Student: I have a target, the DUF411 domain-containing protein from Pseudoalteromonas (perhaps one domain of it), and a 64-residue minibinder as the starting design. How does the binder sit?
Target sequence: MITGRLQWIAHLSENNIQTKAINVNDMGTIKSQYQIKPNMRSCHTAVSADGFVFEGHVPAKHIKQFLAEQHPEKTIGLSVPAMPAGTPGMEMGDRFYKYNIEMLTHDLQQNTYKHISKYAEQF
Starting design: SPDELYVYGSRRASRGQIREIRAFLRDLRRDLRRVTSPRGRRAIRILIAVVERELAALEREAAQ

Co-folded model of the target and the binder:
Amino acid sequence: MITGRLQWIAHLSENNIQTKAINVNDMGTIKSQYQIKPNMRSCHTAVSADGFVFEGHVPAKHIKQFLAEQHPEKTIGLSVPAMPAGTPGMEMGDRFYKYNIEMLTHDLQQNTYKHISKYAEQF
Amino acid sequence: SPDELYVYGSRRASRGQIREIRAFLRDLRRDLRRVTSPRGRRAIRILIAVVERELAALEREAAQ
């Protein structure tokens, strides 16, 4: 949904992360190009200047933490698969579902970067 | 810049999508008139600016 993406962009801006929109006809091609496995996909895909991927409603806090770290060459980025209610840009009343921020890598391994059990942990 | 993200999203907004975005923007402006907390007002102003920028881009594309 376009409004969820716009709300996520505002969350990034509040946290001093600027964005530039790139609108494409075929998001599937973009996600395949960045080697994002289908089970790790969301509606939008963000990419840093260094080429790290942030798939979906990843909290700005964790984007900043990830970008301040050193990562092996196999690392693609982070994903919050789907659109869990309560993630930044998906706030729906008081609903919050705990979720994992997943590490994206070129290999077949799936590693959790951070488990988010409470709404406040995202800020 | 190093602090900037490129955000890929679906293109080819229809007239229906533009109308929905305009409706959302009207709701945000209404909310800004009703919310009194400084933090809440700042958040709504930021969101309005984001939505206005994206709407203008979509409207320019639709006019081509």

Tutor: Its first strand, residues 4 to 9, lines up with target strands. Backbone hydrogen bonds join it to target Gln18, Lys20, Ile22 and Val24 on one side and to Thr45 and Val47 on the other. Binder Leu5, Val7 and Tyr8 add side-chain contacts, and two helices follow the strand. Structures here are computed models, and whether a mutation helps, hurts or leaves binding alone is also a calculation, not a measurement. The starting design is our first template. Each candidate is compared with the current template and replaces it only if it is predicted to be better.

Student: The first candidate combines p.Val7Ile in the strand, p.Ala23Ser in helix 1 and p.Arg53Lys in helix 2. What happens?

Tutor: A predicted gain, so all three become part of the template. Val7 touches target Arg5, Trp8 and Thr19. Ile7 keeps Trp8 and Thr19, swaps Arg5 for Ile9 and Ala21, and holds its backbone bonds to Lys20 and Ile22. A slightly larger greasy side chain probably suits these neighbors, but the three mutations arrive together, so none can claim the credit. Positions 23 and 53 have no steady target contact before or after.

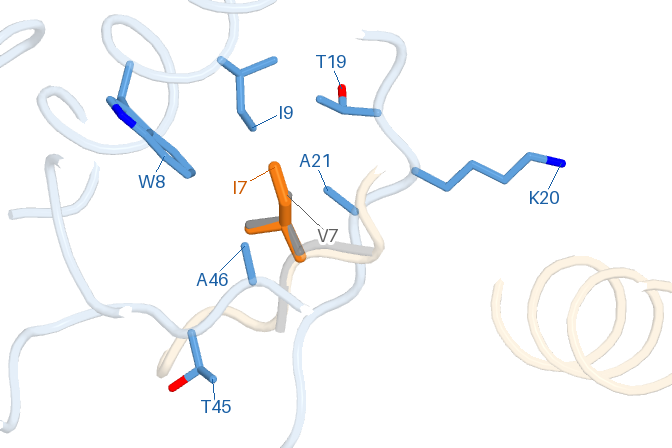
Close-up of p.Val7Ile, with the old side chain in gray, the new one in orange and target residues, including Trp8, Ile9 and Ala21, in blue. The close-ups each come from a single predicted structure, whose polar contacts are dashed; the description keeps to bonds found in a majority of the models.

Student: Next is p.Gly9Phe, at the end of the strand.

Tutor: This one is a predicted gain too, and Phe9 joins the template. Gly9 offers only backbone bonds to target Ile22 and Val24. Phe9 keeps both and lays a ring against Arg5, Ile9, Ala21 and His44. The likely reason is that a large aromatic side chain covers surface that glycine leaves bare.

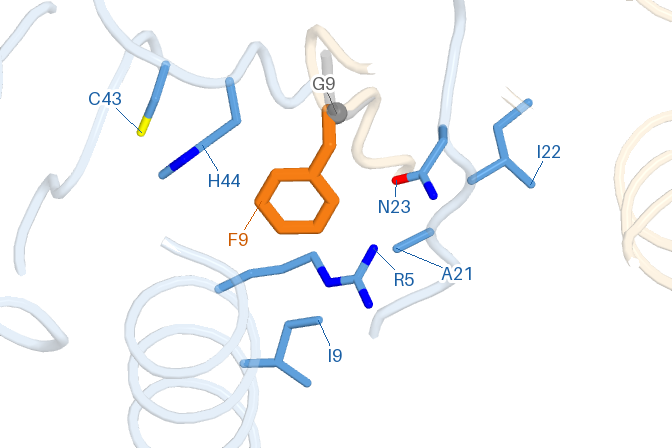
Close-up of p.Gly9Phe beside target Arg5, Ile9, Ala21 and His44.

Student: What about p.Arg30Trp in helix 1?

Tutor: No real change is predicted, so the template keeps Arg30. That arginine sits near target Lys20, positive beside positive, while Trp30 finds no steady partner. Removing the like charge is apparently not worth much by itself here.

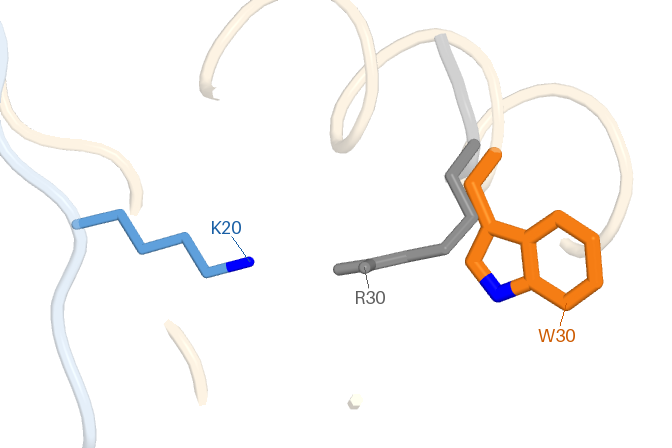
Close-up of p.Arg30Trp, with target Lys20 drawn.

Student: Another triple: p.Arg11Met in the loop after the strand, p.Glu20Gln in helix 1 and p.Val50Met in helix 2.

Tutor: The model predicts a loss, and the template is unchanged. Met11 still lies against target Ile2 and Asn23 and now meets Arg5, which had been a like-charged neighbor of Arg11. Gln20 grazes Ala21, much as Glu20 did, and Met50 adds Thr29 to Ile30. The contacts look no poorer, so they don't explain the result, and the blame can't be divided among the three.

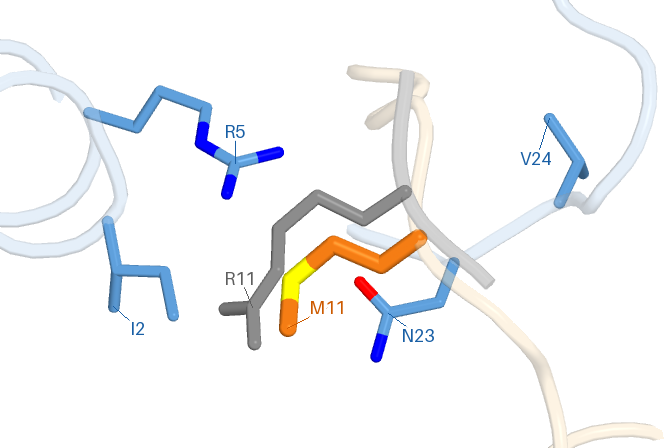
Close-up of p.Arg11Met, with target Ile2, Arg5, Asn23 and Val24.

Student: And p.Tyr6Phe, in the middle of the strand? It removes only a hydroxyl.

Tutor: A large predicted loss; Tyr6 stays. In the template, Tyr6 rests on target Lys20 and shares backbone bonds with Val47. With Phe6, the model no longer places the binder with any confidence. No hydrogen bond from the Tyr6 hydroxyl to the target is seen, so the contacts don't say why losing it costs so much.

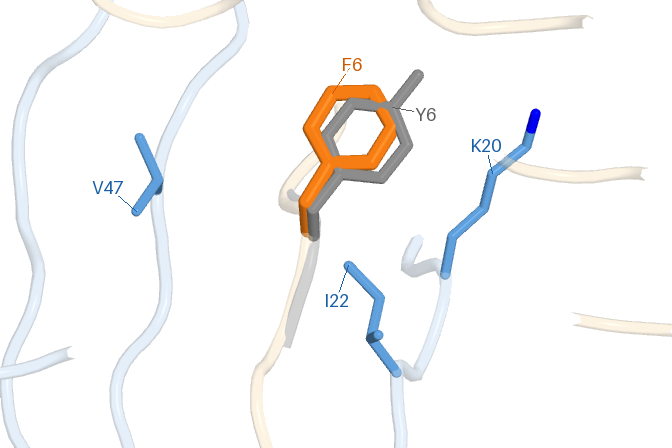
Close-up of p.Tyr6Phe near target Lys20, Ile22 and Val47.

Student: Then p.Arg12Gln, in the loop?

Tutor: That is a predicted loss, and Arg12 remains. Arg12 only skims target Asn23 and Asn25, whereas Gln12 settles against Ile2. Nearby, Ser10 drops Met27 and Arg11 drops Ile2, yet Tyr8 picks up a hydrogen bond to Tyr34. With contacts moving both ways, the cause stays unclear.

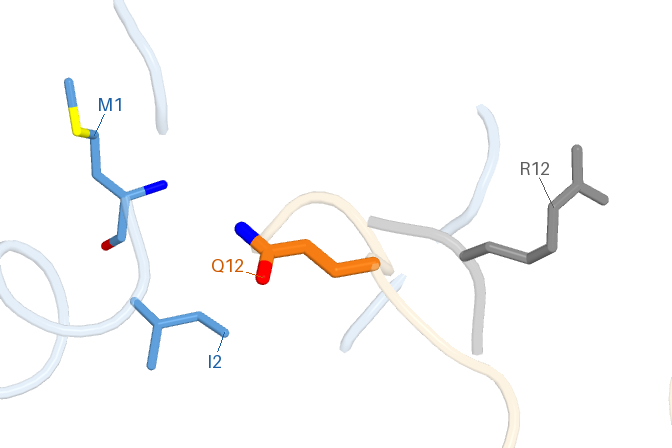
Close-up of p.Arg12Gln, the old binder laid onto the new pose, with target Met1 and Ile2.

Student: How does p.Gly40Ala in helix 2 do?

Tutor: Badly: a large predicted loss, so Gly40 stays in the template. Gly40 has a backbone hydrogen bond with target Asp50, and Ala40 has no steady contact. Ile7 and Phe24 also let go of Ala21. The added methyl may crowd this spot, though that is only an inference.

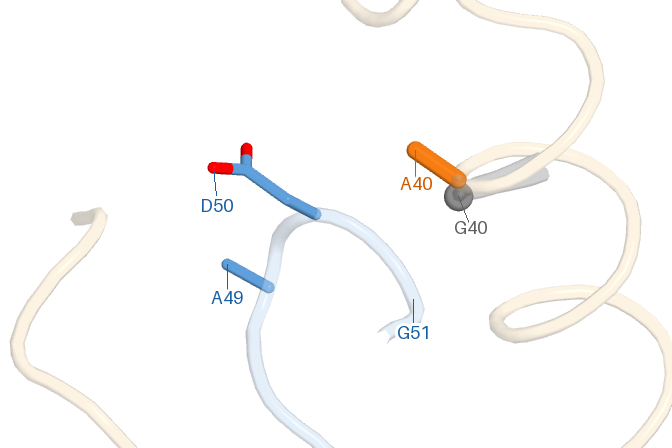
Close-up of p.Gly40Ala, with target Ala49, Asp50 and Gly51.

Student: Back in the strand, p.Tyr8Leu?

Tutor: A large predicted gain, and Leu8 enters the template. Both side chains touch target Ile22, Val24, Met27 and Ile30, and both residues keep the backbone bonds to Thr45. All four side-chain neighbors are nonpolar, so leucine, with no hydroxyl to bury, probably suits them better than tyrosine.

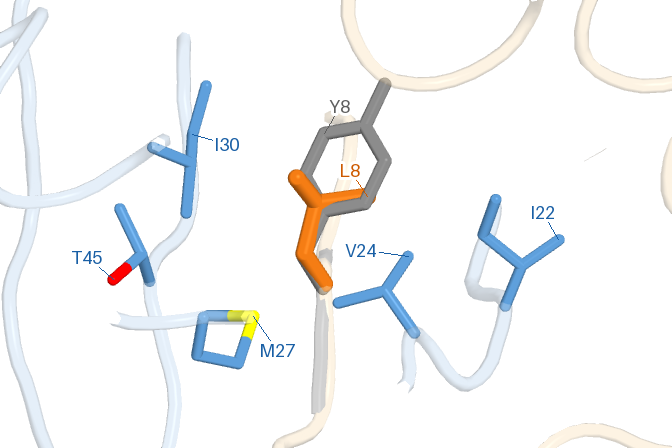
Close-up of p.Tyr8Leu among target Ile22, Val24, Met27 and Ile30.

Student: On that template, p.Tyr6Ser goes in with p.Arg39Ala and p.Ile46Met, both in helix 2.

Tutor: A loss is predicted, and none of them is kept. Ser6 holds the backbone bond to target Val47 but gives up Lys20. Ala39 loses everything Arg39 had: contact with Asp50, Gly51 and Phe52, and a hydrogen bond to the backbone of Pro72. Met46 trades Gln33 and Tyr34 for Ala10, Ser13 and Glu14 as the whole pose shifts. Which mutation does the harm can't be told.

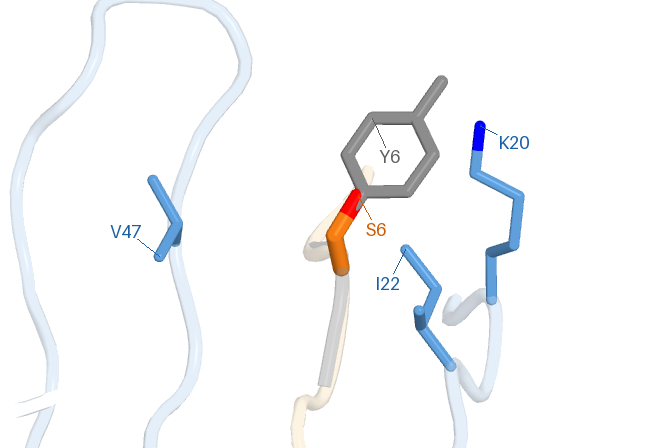
Close-up of p.Tyr6Ser, with target Lys20, Ile22 and Val47.

Student: Now p.Val35Ile, in the loop between the helices, with p.Ile46Tyr and p.Val50Ile in helix 2.

Tutor: The prediction is a draw, so the template stands. Ile35 makes fuller contact with target Ala49, Tyr46 still covers Gln33 and Tyr34, and Ile50 still meets Ile30. Leu47 loses Val47. Similar contacts, similar result.

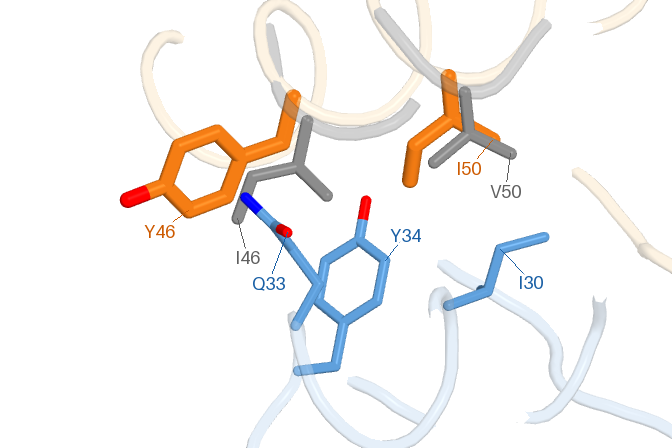
Close-up of p.Ile46Tyr and p.Val50Ile, with target Ile30, Gln33 and Tyr34.

Student: What does p.Asp27Ala do in helix 1?

Tutor: Next to nothing, by prediction, and Asp27 stays. Asp27 forms a salt bridge with target Lys20; Ala27 still touches that lysine but can't pair with its charge. An exposed salt bridge often adds little net binding, which may be the case here.

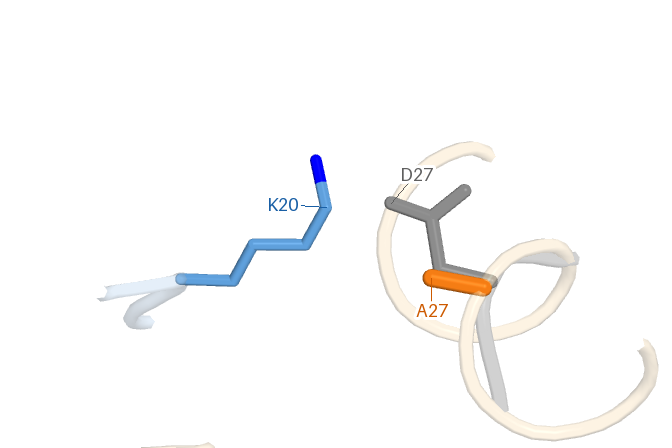
Close-up of p.Asp27Ala, with target Lys20.

Student: And p.Ile7Leu, in the strand?

Tutor: Predicted binding holds level, so Ile7 is retained. Leu7 gives up target Thr19, gains Arg5 and Ala46, and keeps Trp8, Ile9, Ala21, His44 and the backbone bonds. The two side chains are equally greasy and alike in size, which probably explains the tie.

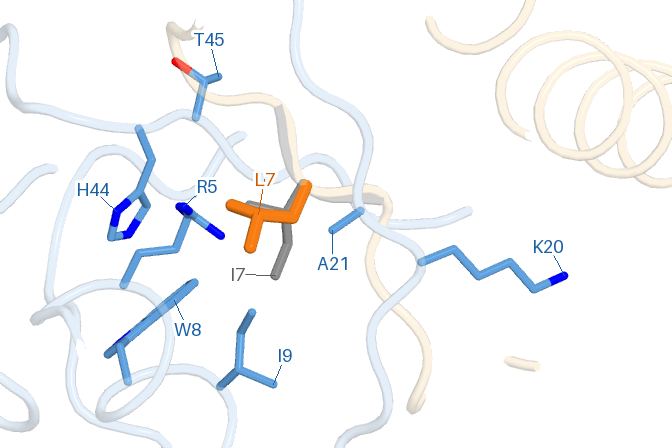
Close-up of p.Ile7Leu, with target Arg5, Trp8, Ile9, Ala21 and His44.

Student: Next, p.Phe9Met in the strand, p.Glu20Lys in helix 1 and p.Glu54Asp near the end of helix 2.

Tutor: Again no predicted difference, and the template carries on. Met9 keeps its backbone bonds but, of the four side-chain neighbors, only target Arg5. Binder Lys20 gains a hydrogen bond to the backbone of Ala21, and Asp54 keeps its bonds to Asn25 while losing the one to Asp26. Gains may be offsetting losses, but the mutations can't be separated.

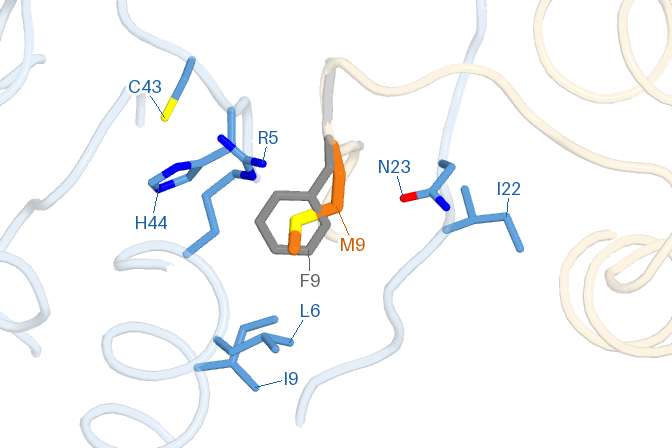
Close-up of p.Phe9Met, with target Arg5, Ile9, Ala-free neighbors Ile22 and Asn23, and His44.

Student: How about p.Ala13Tyr, in the loop before helix 1?

Tutor: A predicted loss; Ala13 stays. Ala13 touches target Asn23, and its backbone hydrogen-bonds to Asn25. Tyr13 does neither, and Ser10 loses Met27 and its backbone bond with Cys43. The ring is probably too bulky for this place.

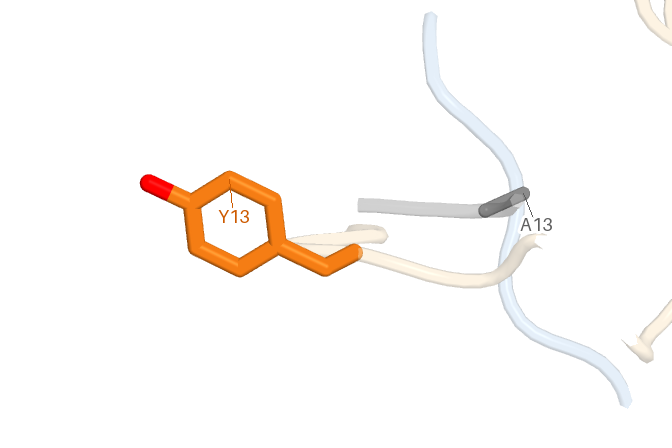
Close-up of p.Ala13Tyr, the old binder laid onto the new pose, with no target residue close enough to be drawn.

Student: The same position again: p.Ala13Gly, together with p.Gln17Ser and p.Asp27Ala in helix 1.

Tutor: Predicted binding is about even, and the template is untouched. Gly13 loses the same contacts with target Asn23 and Asn25 that Tyr13 lost, but without the penalty. That fits bulk, more than lost contact, as the trouble with tyrosine. Ser17 has no steady contact, and Ala27 again gives up the salt bridge to Lys20.

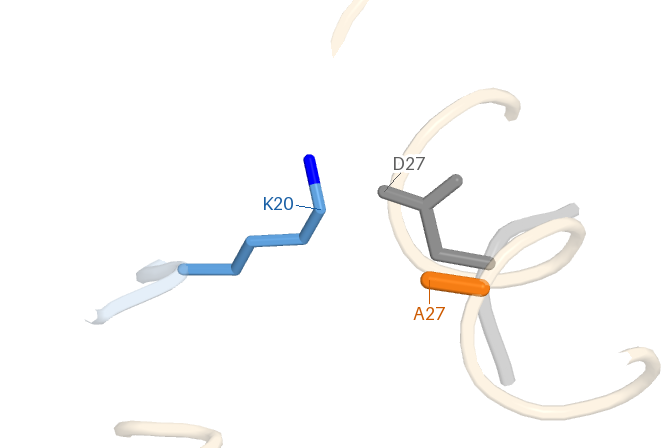
Close-up of p.Asp27Ala from the triple mutant, with target Lys20.

Student: Then p.Ile7Met and p.Leu8Ile in the strand, with p.Ile46Arg in helix 2.

Tutor: Together they bring a predicted loss, and all three are dropped. Met7 loses target His44, Ile8 loses Ile22, and Arg46 still lies along Gln33 and Tyr34. Small losses in a greasy patch may matter, but no single mutation can be blamed.

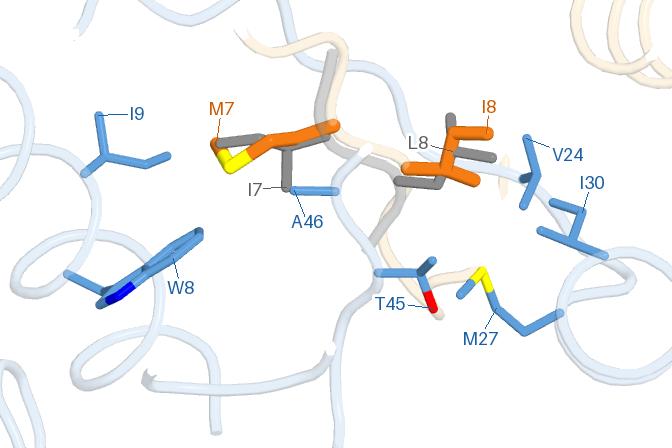
Close-up of p.Ile7Met and p.Leu8Ile, with target Trp8, Ile9, Val24, Met27 and Ile30.

Student: Could p.Gly40Ala be tried again, now that position 8 is leucine?

Tutor: This time it is a predicted gain, and Ala40 joins the template. Leu8 is the only difference from the template of the earlier attempt. The backbone bond to target Asp50 is lost again, and Ala40 just grazes Asp50 and Gly51. Elsewhere, Glu4 gains a backbone bond with Ala49, while Arg39 pulls away from Asp50 and Gly51. These contacts don't explain the reversal, but they do show that a verdict can depend on the background.

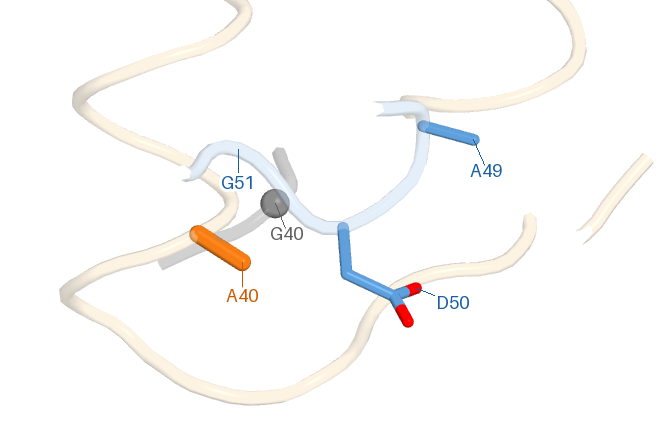
Close-up of p.Gly40Ala on the Leu8 template, with target Ala49, Asp50 and Gly51.

Student: What follows from p.Glu54Arg in helix 2?

Tutor: Predicted binding barely moves, and Glu54 stays. Glu54 hydrogen-bonds to target Asn25 and to the backbone of Asn25 and Asp26; Arg54 merely brushes Asn23 and Asn25. Polar bonds at this edge seem to count for little.

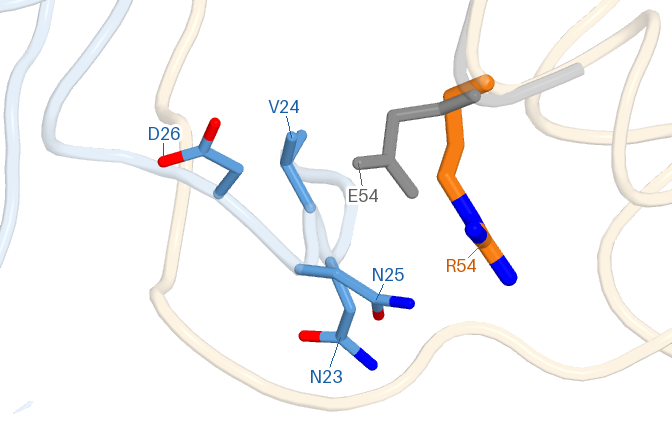
Close-up of p.Glu54Arg, with target Asn23, Val24, Asn25 and Asp26.

Student: And p.Ala13Ser?

Tutor: Level with the template by prediction, so Ala13 is kept. Ser13 holds the backbone bond to target Asn25 and adds a side-chain bond to it, plus contact with Asn23. Glu54 loses its bond to the Asn25 backbone, which may cancel the benefit.

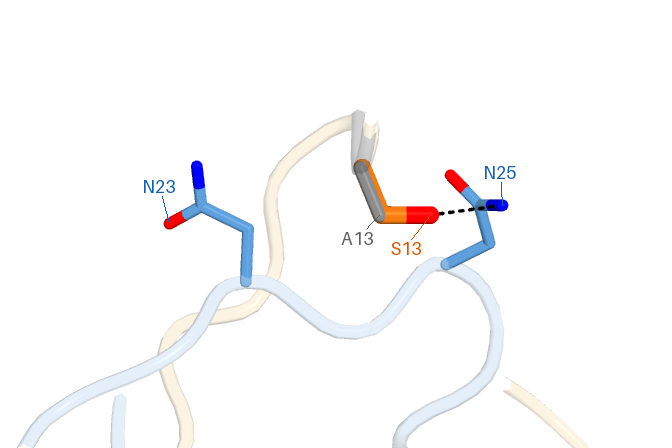
Close-up of p.Ala13Ser, with target Asn23 and Asn25.

Student: So which design ends up best?

Tutor: The template with p.Val7Ile, p.Tyr8Leu, p.Gly9Phe, p.Ala23Ser, p.Gly40Ala and p.Arg53Lys. It is a large predicted gain over the starting design, with a confidently modelled interface. Helix 2 now meets target Ile30, Gln33 and Tyr34, where in the starting model it leaned on Leu6, Ile9 and Ala10.
Final design: SPDELYILFSRRASRGQIREIRSFLRDLRRDLRRVTSPRARRAIRILIAVVEKELAALEREAAQ

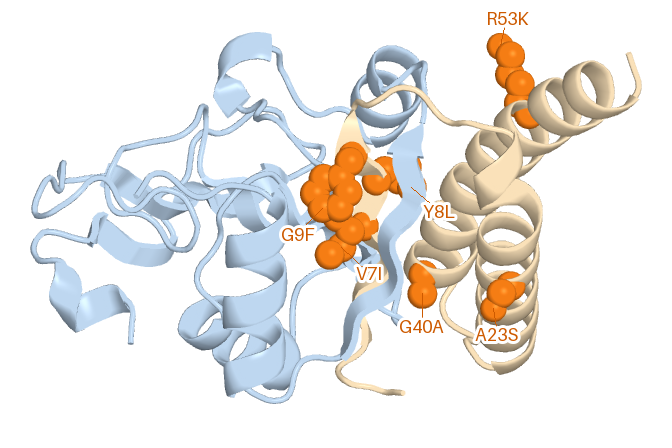
The whole final complex, target in pale blue and binder in pale orange, with side chains that differ from the start as orange spheres.

Student: What does this target want from a binder?

Tutor: Above all, the predictions favor a strand that keeps its backbone bonds to the target strands and presents greasy side chains. Position 7 takes isoleucine or leucine equally well. Position 8 favors leucine over tyrosine, and position 9 favors phenylalanine over glycine. Tyr6 is best left alone, since even phenylalanine is predicted to be very costly.

In the loop, the predictions favor keeping Arg12 and a small residue at 13: serine is tolerated, glycine too within a group, but tyrosine is not. In helix 2, Ile46 and Val50 cover Ile30, Gln33 and Tyr34, and tolerate other greasy residues in one group. Arg39 is worth keeping as a precaution, as its loss was tested only in a losing group. Alanine at 40 is favored only alongside Leu8.

Avoid bulk at 13, and don't count on polar contacts at the rim: losing those of Asp27 or Glu54 changes little in the predictions. Retest a rejected mutation when its surroundings change.